# Minibinder swaps against lipoate--protein ligase

The target was lipoate--protein ligase from Bacteria candidate phyla.

Target sequence: MKFQATKKIPGGKLVSVKMETTSNGAANHISNVSIYGDFFLHPEDAITHVEQALQGLSTESSIQIFTQEIEKALAEKSASFIGVTPENLAEIIVDALHSNL

Starting binder sequence: DEEFSEETIEEVFEYVVRQARRNRGVSAETMIELVRFLLPGMPRKEVKRLVKRVLAELGLPADFDDDD

Predicted structure:
Amino acid sequence: MKFQATKKIPGGKLVSVKMETTSNGAANHISNVSIYGDFFLHPEDAITHVEQALQGLSTESSIQIFTQEIEKALAEKSASFIGVTPENLAEIIVDALHSNL
Amino acid sequence: DEEFSEETIEEVFEYVVRQARRNRGVSAETMIELVRFLLPGMPRKEVKRLVKRVLAELGLPADFDDDD
Repeated sequence: MKFQATKKIPGGKLVSVKMETTSNGAANHISNVSIYGDFFLHPEDAITHVEQALQGLSTESSIQIFTQEIEKALAEKSASFIGVTPENLAEIIVDALHSNL
Repeated sequence: DEEFSEETIEEVFEYVVRQARRNRGVSAETMIELVRFLLPGMPRKEVKRLVKRVLAELGLPADFDDDD
């Protein structure tokens, strides 16, 4: 299943996610995610690593789990988001999943 | 000092232009945040001046003022 969501984070910045989910019978998992909007990631090539870290996660994961996985992916690449936080992104992802699944 | 050499400032300018071209949805405010991240301690007026240069290079309006 494919969908896109755009949310305004605290501070008024717009952030979007494009998501694909697949079912393995009993549960849905994130198969692809693309994150973009009013932010930077430094270094920018870490974005693929962050997006890959979300692949395979259960669509029923909590905000805390998504936040932790994003933080871990950032640390592995010594990367930083500018203008957005891992928790902001996790909230958008959970809201998008709730609205579309 | 080395953090504010002309060479470093030009490298940051070119980097921010490249990043903003890859992401058309970024606001001037977020560009300011990126410059402050890359050049910690640069005076706010100089940061805004650099971002105005970035916006001009991108062909975008630079409609915020320095606070001087």

Every structure and binding outcome here was predicted by computation, and none was measured.

## The two helices around target F40

Trial 1 made the swaps Q19K/E33S, and predicted binding was weaker than in the starting design. On binder helix 1, Q19 had rested against target F40 and E44. Lysine kept the F40 contact, formed a salt bridge with E44 and hydrogen-bonded to the target L41 backbone. On helix 2, serine gave up E33's salt bridge with target K13 and its hydrogen bond to the target G83 backbone. Those losses may have outweighed the lysine's gains.

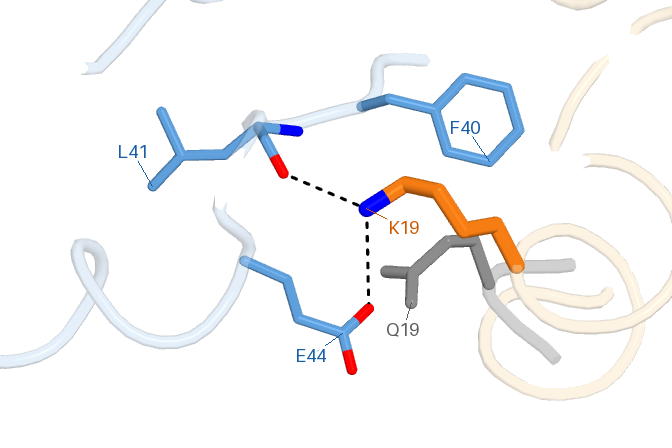
Q19K is shown with the old side chain in gray, the new one in orange, and target F40, L41 and E44 in blue. The close-ups each come from a single predicted structure, whose polar contacts are dashed; the text counts only contacts that most of the models share.

Trial 2 compared E6R/L34Y with the starting design, and its modelled binding was judged better. Binder position 6 made no lasting target contact in either form. On helix 2, tyrosine kept leucine's contacts with target F40 and I82 and also reached target H42, adding packing and a hydrogen bond. That reach probably helped, although neighbouring contacts shifted too. This variant became the running best.

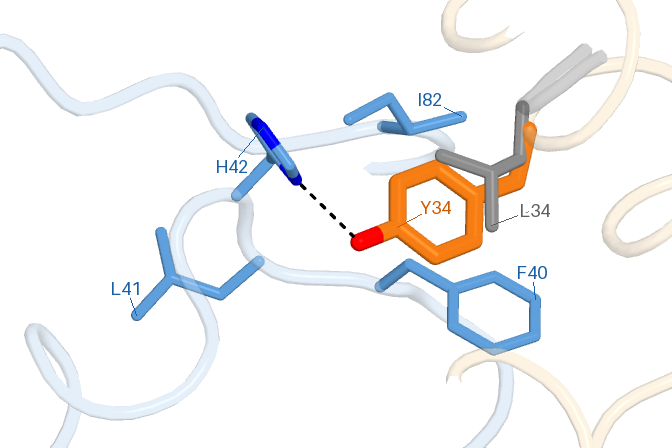
L34Y is shown beside target F40, L41, H42 and I82.

When trial 3 introduced N23Y/Y34W into the running best, predicted binding declined sharply. Binder N23, on helix 1, had hydrogen-bonded to the target backbone at G37 and F39, while Y34 had lain against target F40, H42 and I82. The variant could not be placed reliably, so crowding by the two larger rings remained only a possible explanation.

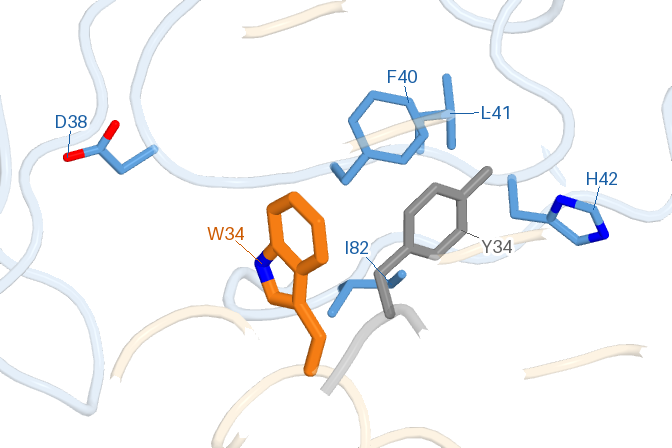
Y34W is shown with target D38, F40, H42 and I82.

In trial 4's Q19H/Y34L variant, computed binding was far weaker than in the running best. Histidine stayed against target F40 and E44 but lacked the hydrogen bond that binder Q19 now made to the target L41 backbone. Returning to leucine at 34 removed that position's contacts with target H42. Either loss could have contributed.

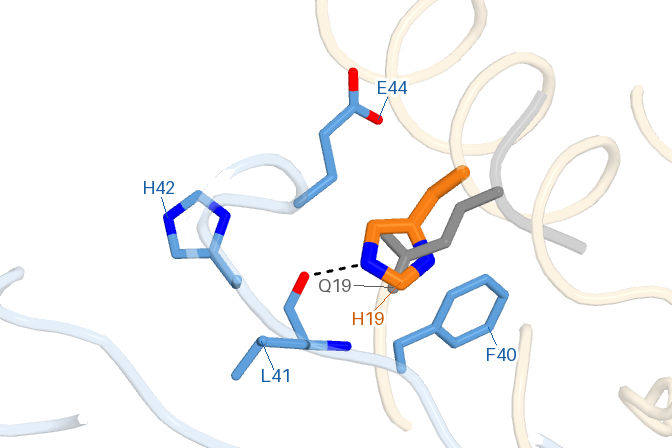
Q19H is shown near target F40, L41, H42 and E44.

## Helix 1 and the adjoining loop

Trial 5 set T8E/A20S against the running best, and its predicted binding was judged worse. Binder position 8 had no stable target contact before or after. A20 had leaned on target F40, whereas the more polar serine only grazed it. This small loss of packing could not be separated from any indirect effect of T8E.

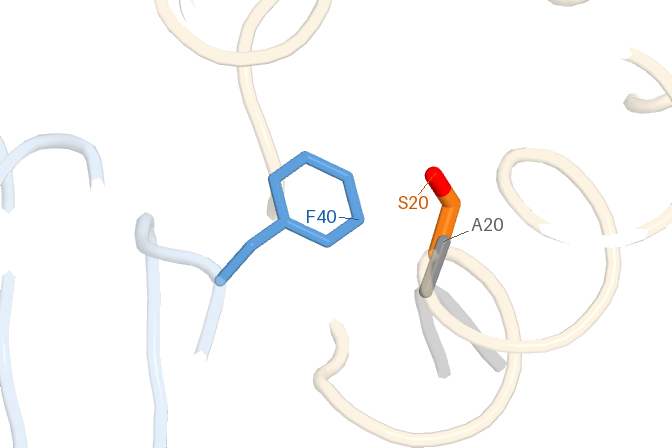
A20S is shown beside target F40.

When trial 6 introduced Y15Q/V26I, predicted binding held roughly steady. Binder Y15 had touched target H42 and E44 and hydrogen-bonded to the E44 backbone, and glutamine replaced all this with a hydrogen bond to H42. In the binder loop, isoleucine met target F40 as valine had. Both positions seemed to allow some variation, but neither swap was kept.

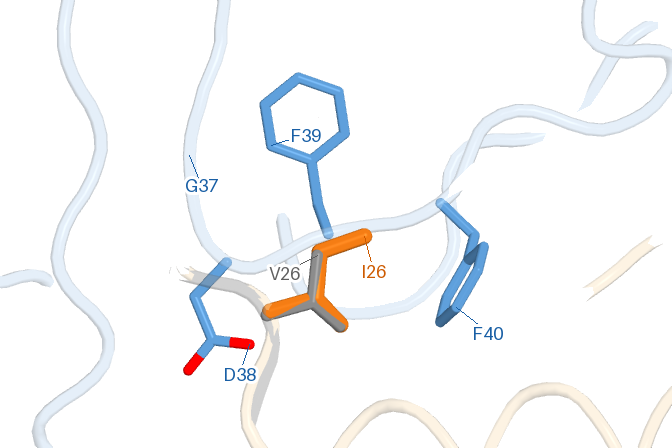
V26I is shown with target G37, D38, F39 and F40.

In trial 7's Y15S/R24G variant, modelled binding was stronger than in the running best. Serine traded the tyrosine's packing and backbone contact for a hydrogen bond to target E44. Loop position 24 only skimmed the target as either residue. Elsewhere, binder R22 gained a hydrogen bond to the target I35 backbone and N23 settled against target F39, while binder A20 eased off target F40 and Y34 lost its hydrogen bond to target H42. A smaller side chain at 15, a more flexible glycine at 24, or both may have let the end of helix 1 seat differently. Both swaps were carried forward.

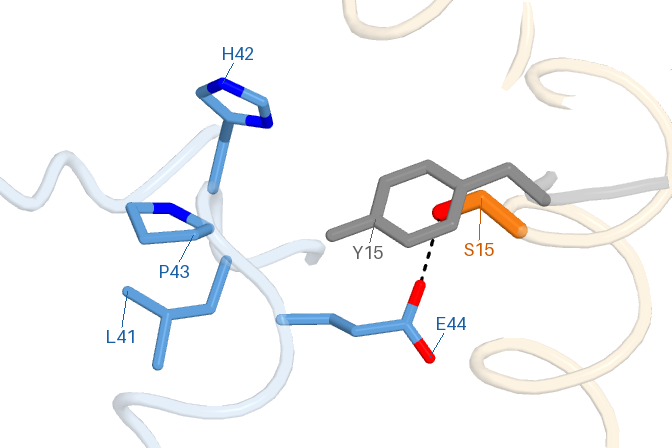
Y15S is shown next to target L41, H42, P43 and E44.

Trial 8 compared A20S/R36E with the new running best, and its computed binding was judged about equivalent. Alanine and serine at binder position 20 both merely brushed target F40, and position 36 on helix 2 held no target contact with either charge. The running best stayed unchanged.

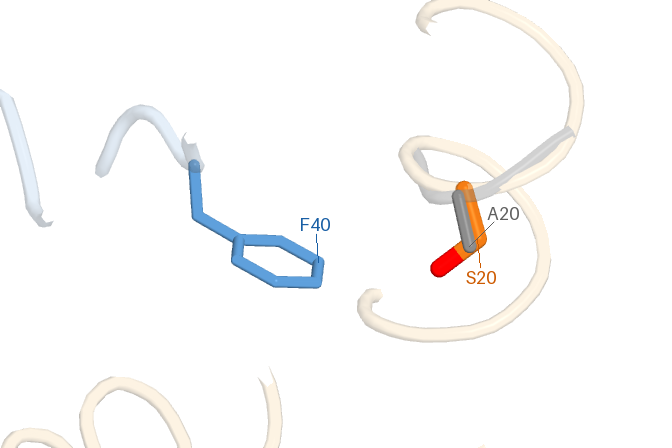
A20S is shown with target F40.

## Helix 2 against target H42 and I82

When trial 9 introduced Y34R/F37Y, predicted binding fell steeply. Binder Y34 and F37 had together covered target H42 and I82, with Y34 also meeting target F40. No dependable arrangement emerged for the variant. A charged arginine and an added hydroxyl plausibly suited this largely nonpolar patch poorly.

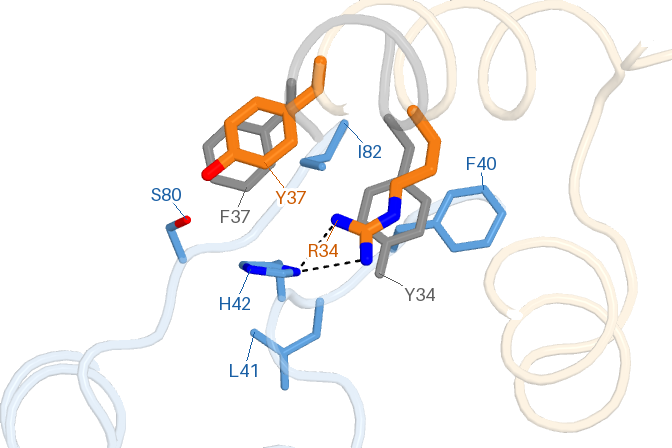
Y34R/F37Y is shown with target F40, H42, S80 and I82.

In trial 10's E33F/F37L variant, binding was predicted to be weaker than in the running best. Phenylalanine at binder position 33 exchanged the salt bridge with target K13 for contact with target I82. Leucine at 37 kept I82 but no longer reached target H42. The added nonpolar contact apparently did not repay the lost charge pair and ring contact.

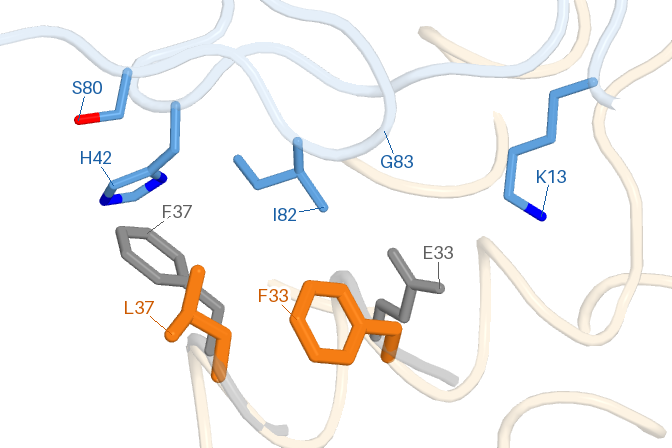
E33F/F37L is shown with target K13, H42, S80, I82 and G83.

## The faces toward target F40 and E44

Trial 11 weighed S15T/Q19M against the running best, and its modelled binding was judged far worse. Threonine lost binder S15's hydrogen bond to target E44. Methionine preserved the packing against target F40 and E44 but had no amide to bond with the target L41 backbone. Binder R22 also lost its links to target I35 and E51, suggesting that polar contacts along helix 1 depended on one another.

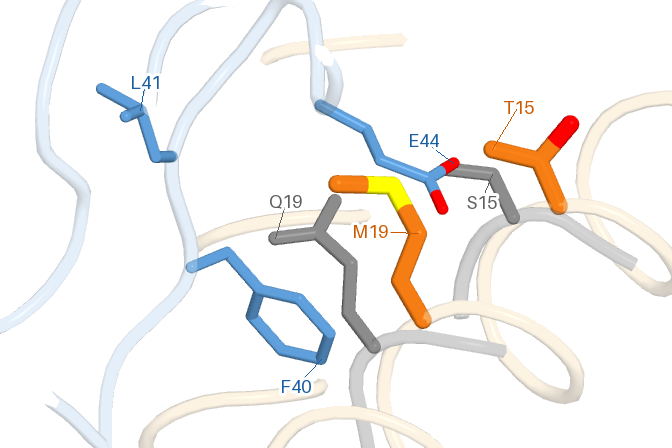
S15T/Q19M is shown beside target F40, L41 and E44.

When trial 12 introduced V16P/E29G, computed binding dropped greatly. Proline still touched target F40, and glycine removed only a glancing contact with target K13. However, binder R22 came off target I47, and N23 shifted from target F39 toward Y36. Proline and glycine both tend to destabilize helices, so the cost may have come through the binder's own structure.

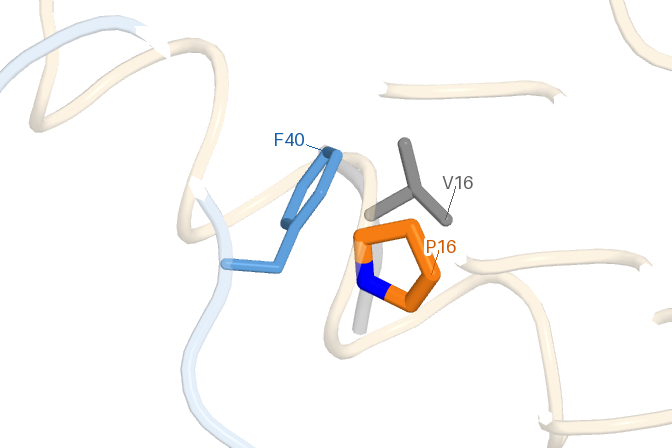
V16P is shown next to target F40.

In trial 13's G24L/Y34V variant, predicted binding was much weaker than in the running best. Leucine in the binder loop hardly reached target G37, much like glycine. The short valine retained target F40 and I82 but lost H42, as leucine at 34 had. Binder S15 and R22 also lost hydrogen bonds to target E44 and I35, respectively. Reduced reach at 34 and a stiffer loop were both plausible causes.

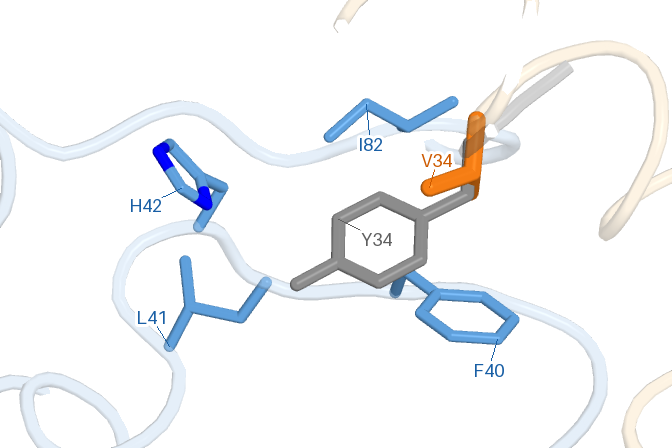
Y34V is shown with target F40, L41, H42 and I82.

Trial 14 compared Q19F/M31F with the running best, and its expected binding was judged far worse. The ring at binder position 19 spread across target F39, F40, L41, E44 and I47 but could not hydrogen-bond to the L41 backbone. On helix 2, F31 contacted target F40 as methionine had. Broader packing seemed a poor substitute for the glutamine's bond, though bulk at 31 may also have hurt.

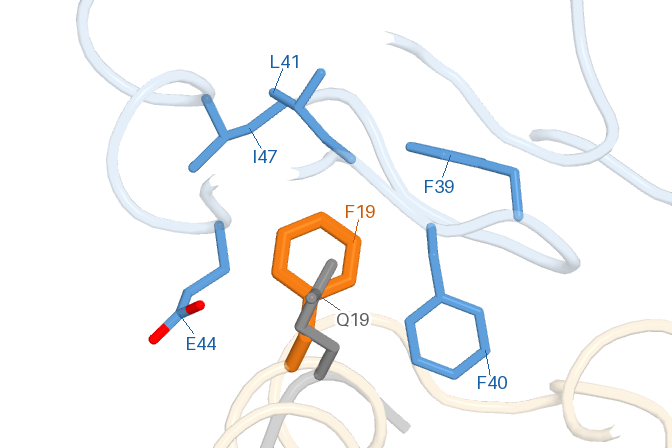
Q19F is shown among target F39, F40, L41, E44 and I47.

## The end of helix 1 and target I35 to F40

When trial 15 introduced A20L/N23D, modelled binding declined heavily. Leucine made fuller contact with target F40 than alanine had. Aspartate lost binder N23's hydrogen bonds to the target G37 and F39 backbone and lay against target Y36 instead, while binder R22 lost its bonds to target I35 and E51. Unlike asparagine, a charged aspartate side chain cannot donate a hydrogen bond, which may explain the disruption.

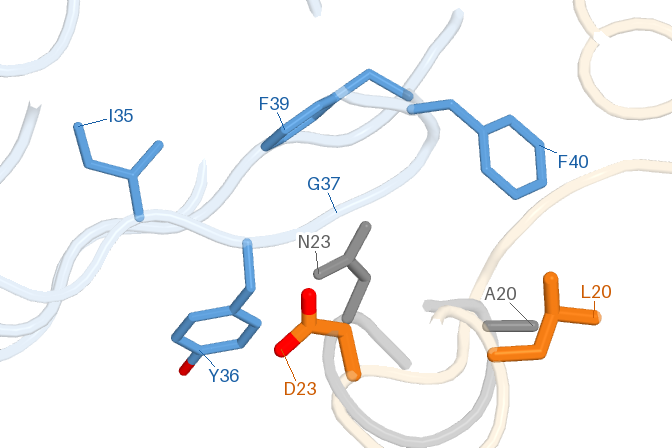
A20L/N23D is shown with target I35, Y36, G37, F39 and F40.

In trial 16's D1S/A20S variant, predicted binding was stronger than in the running best. Binder position 1 had no persistent target contact either way, and position 20 still only grazed target F40, so the contacts did not explain the gain. A20S had also appeared in a worse variant and an equivalent one, and neither swap could be credited alone. Both were carried forward.

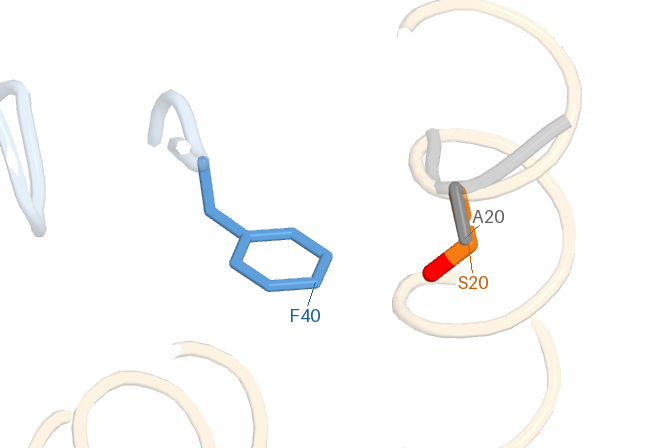
A20S is shown near target F40.

Trial 17 set N23D/Y34D against this running best, and its computed binding was judged far worse. The swaps removed the binder amide that bonded to the target F39 backbone and the ring that covered target F40, H42 and I82. The variant's placement was too uncertain to give new contacts, but burying negative charge at either site would probably be costly.

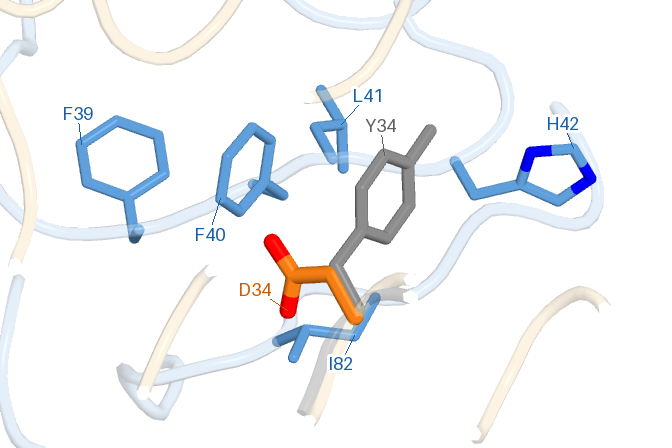
Y34D is shown with the variant laid onto the earlier design's pose, beside target F39, F40, H42 and I82.

When trial 18 introduced Q19F/R22H, predicted binding declined sharply. Phenylalanine again offered packing in place of the hydrogen bond to the target L41 backbone. The shorter, mostly neutral histidine lost all that binder R22 had supplied: a hydrogen bond to the target I35 backbone, contact with I47 and a salt bridge with E51. Binder S15 also lost its bond to target E44, so the decline may have reflected several polar losses together.

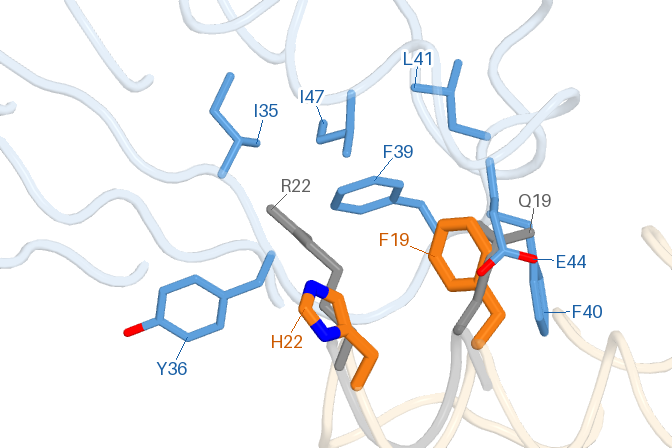
Q19F/R22H is shown with target I35, F40, L41, E44 and I47.

## The whole interface

The best design overall came from trial 16 and carried D1S/E6R/Y15S/A20S/R24G/L34Y. It was predicted to bind far better than the start, with a confidently modelled interface.

Final binder sequence: SEEFSRETIEEVFESVVRQSRRNGGVSAETMIEYVRFLLPGMPRKEVKRLVKRVLAELGLPADFDDDD

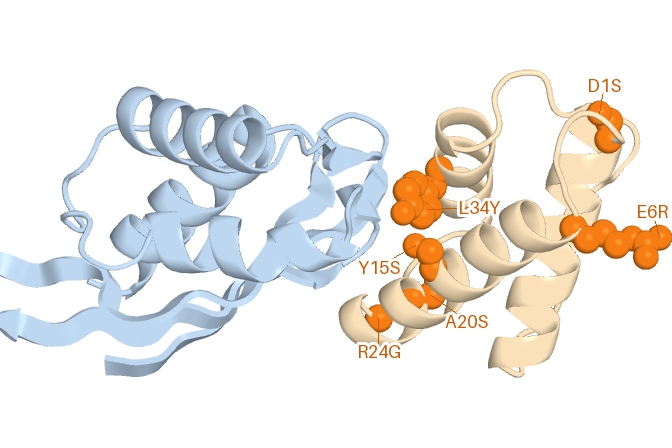
The final complex is shown with the target in pale blue, the binder in pale orange, and side chains that differ from the start as orange spheres.

The predictions favored a binder that surrounded target F40 with nonpolar surface from V16, V26, T30, M31 and Y34. Tyrosine at 34 also reached target H42 and I82, supported by binder F37 on both and L38 on H42. Its packing seemed more important than its hydrogen bond, which the final design lacked.

Around that core, they favored side chains able to donate hydrogen bonds to the target backbone: binder Q19 to L41, N23 to F39 and R22 to I35. Complementary charges paired binder R18, R22 and E33 with target E44, E51 and K13, respectively. Binder S27 and T30, never varied, hydrogen-bonded to target D38. A small serine at 15 and a glycine at 24 were favored as a pair.

Since every trial combined swaps, the cautions remained inferences. The predictions argued against replacing the binder's amides at 19 and 23, shortening R22, removing the charge at 33, putting smaller, charged or bulkier residues at 34, and placing proline or glycine within the helices. Extra nonpolar contact was not favored where it came at the expense of the backbone hydrogen bonds from Q19 or N23.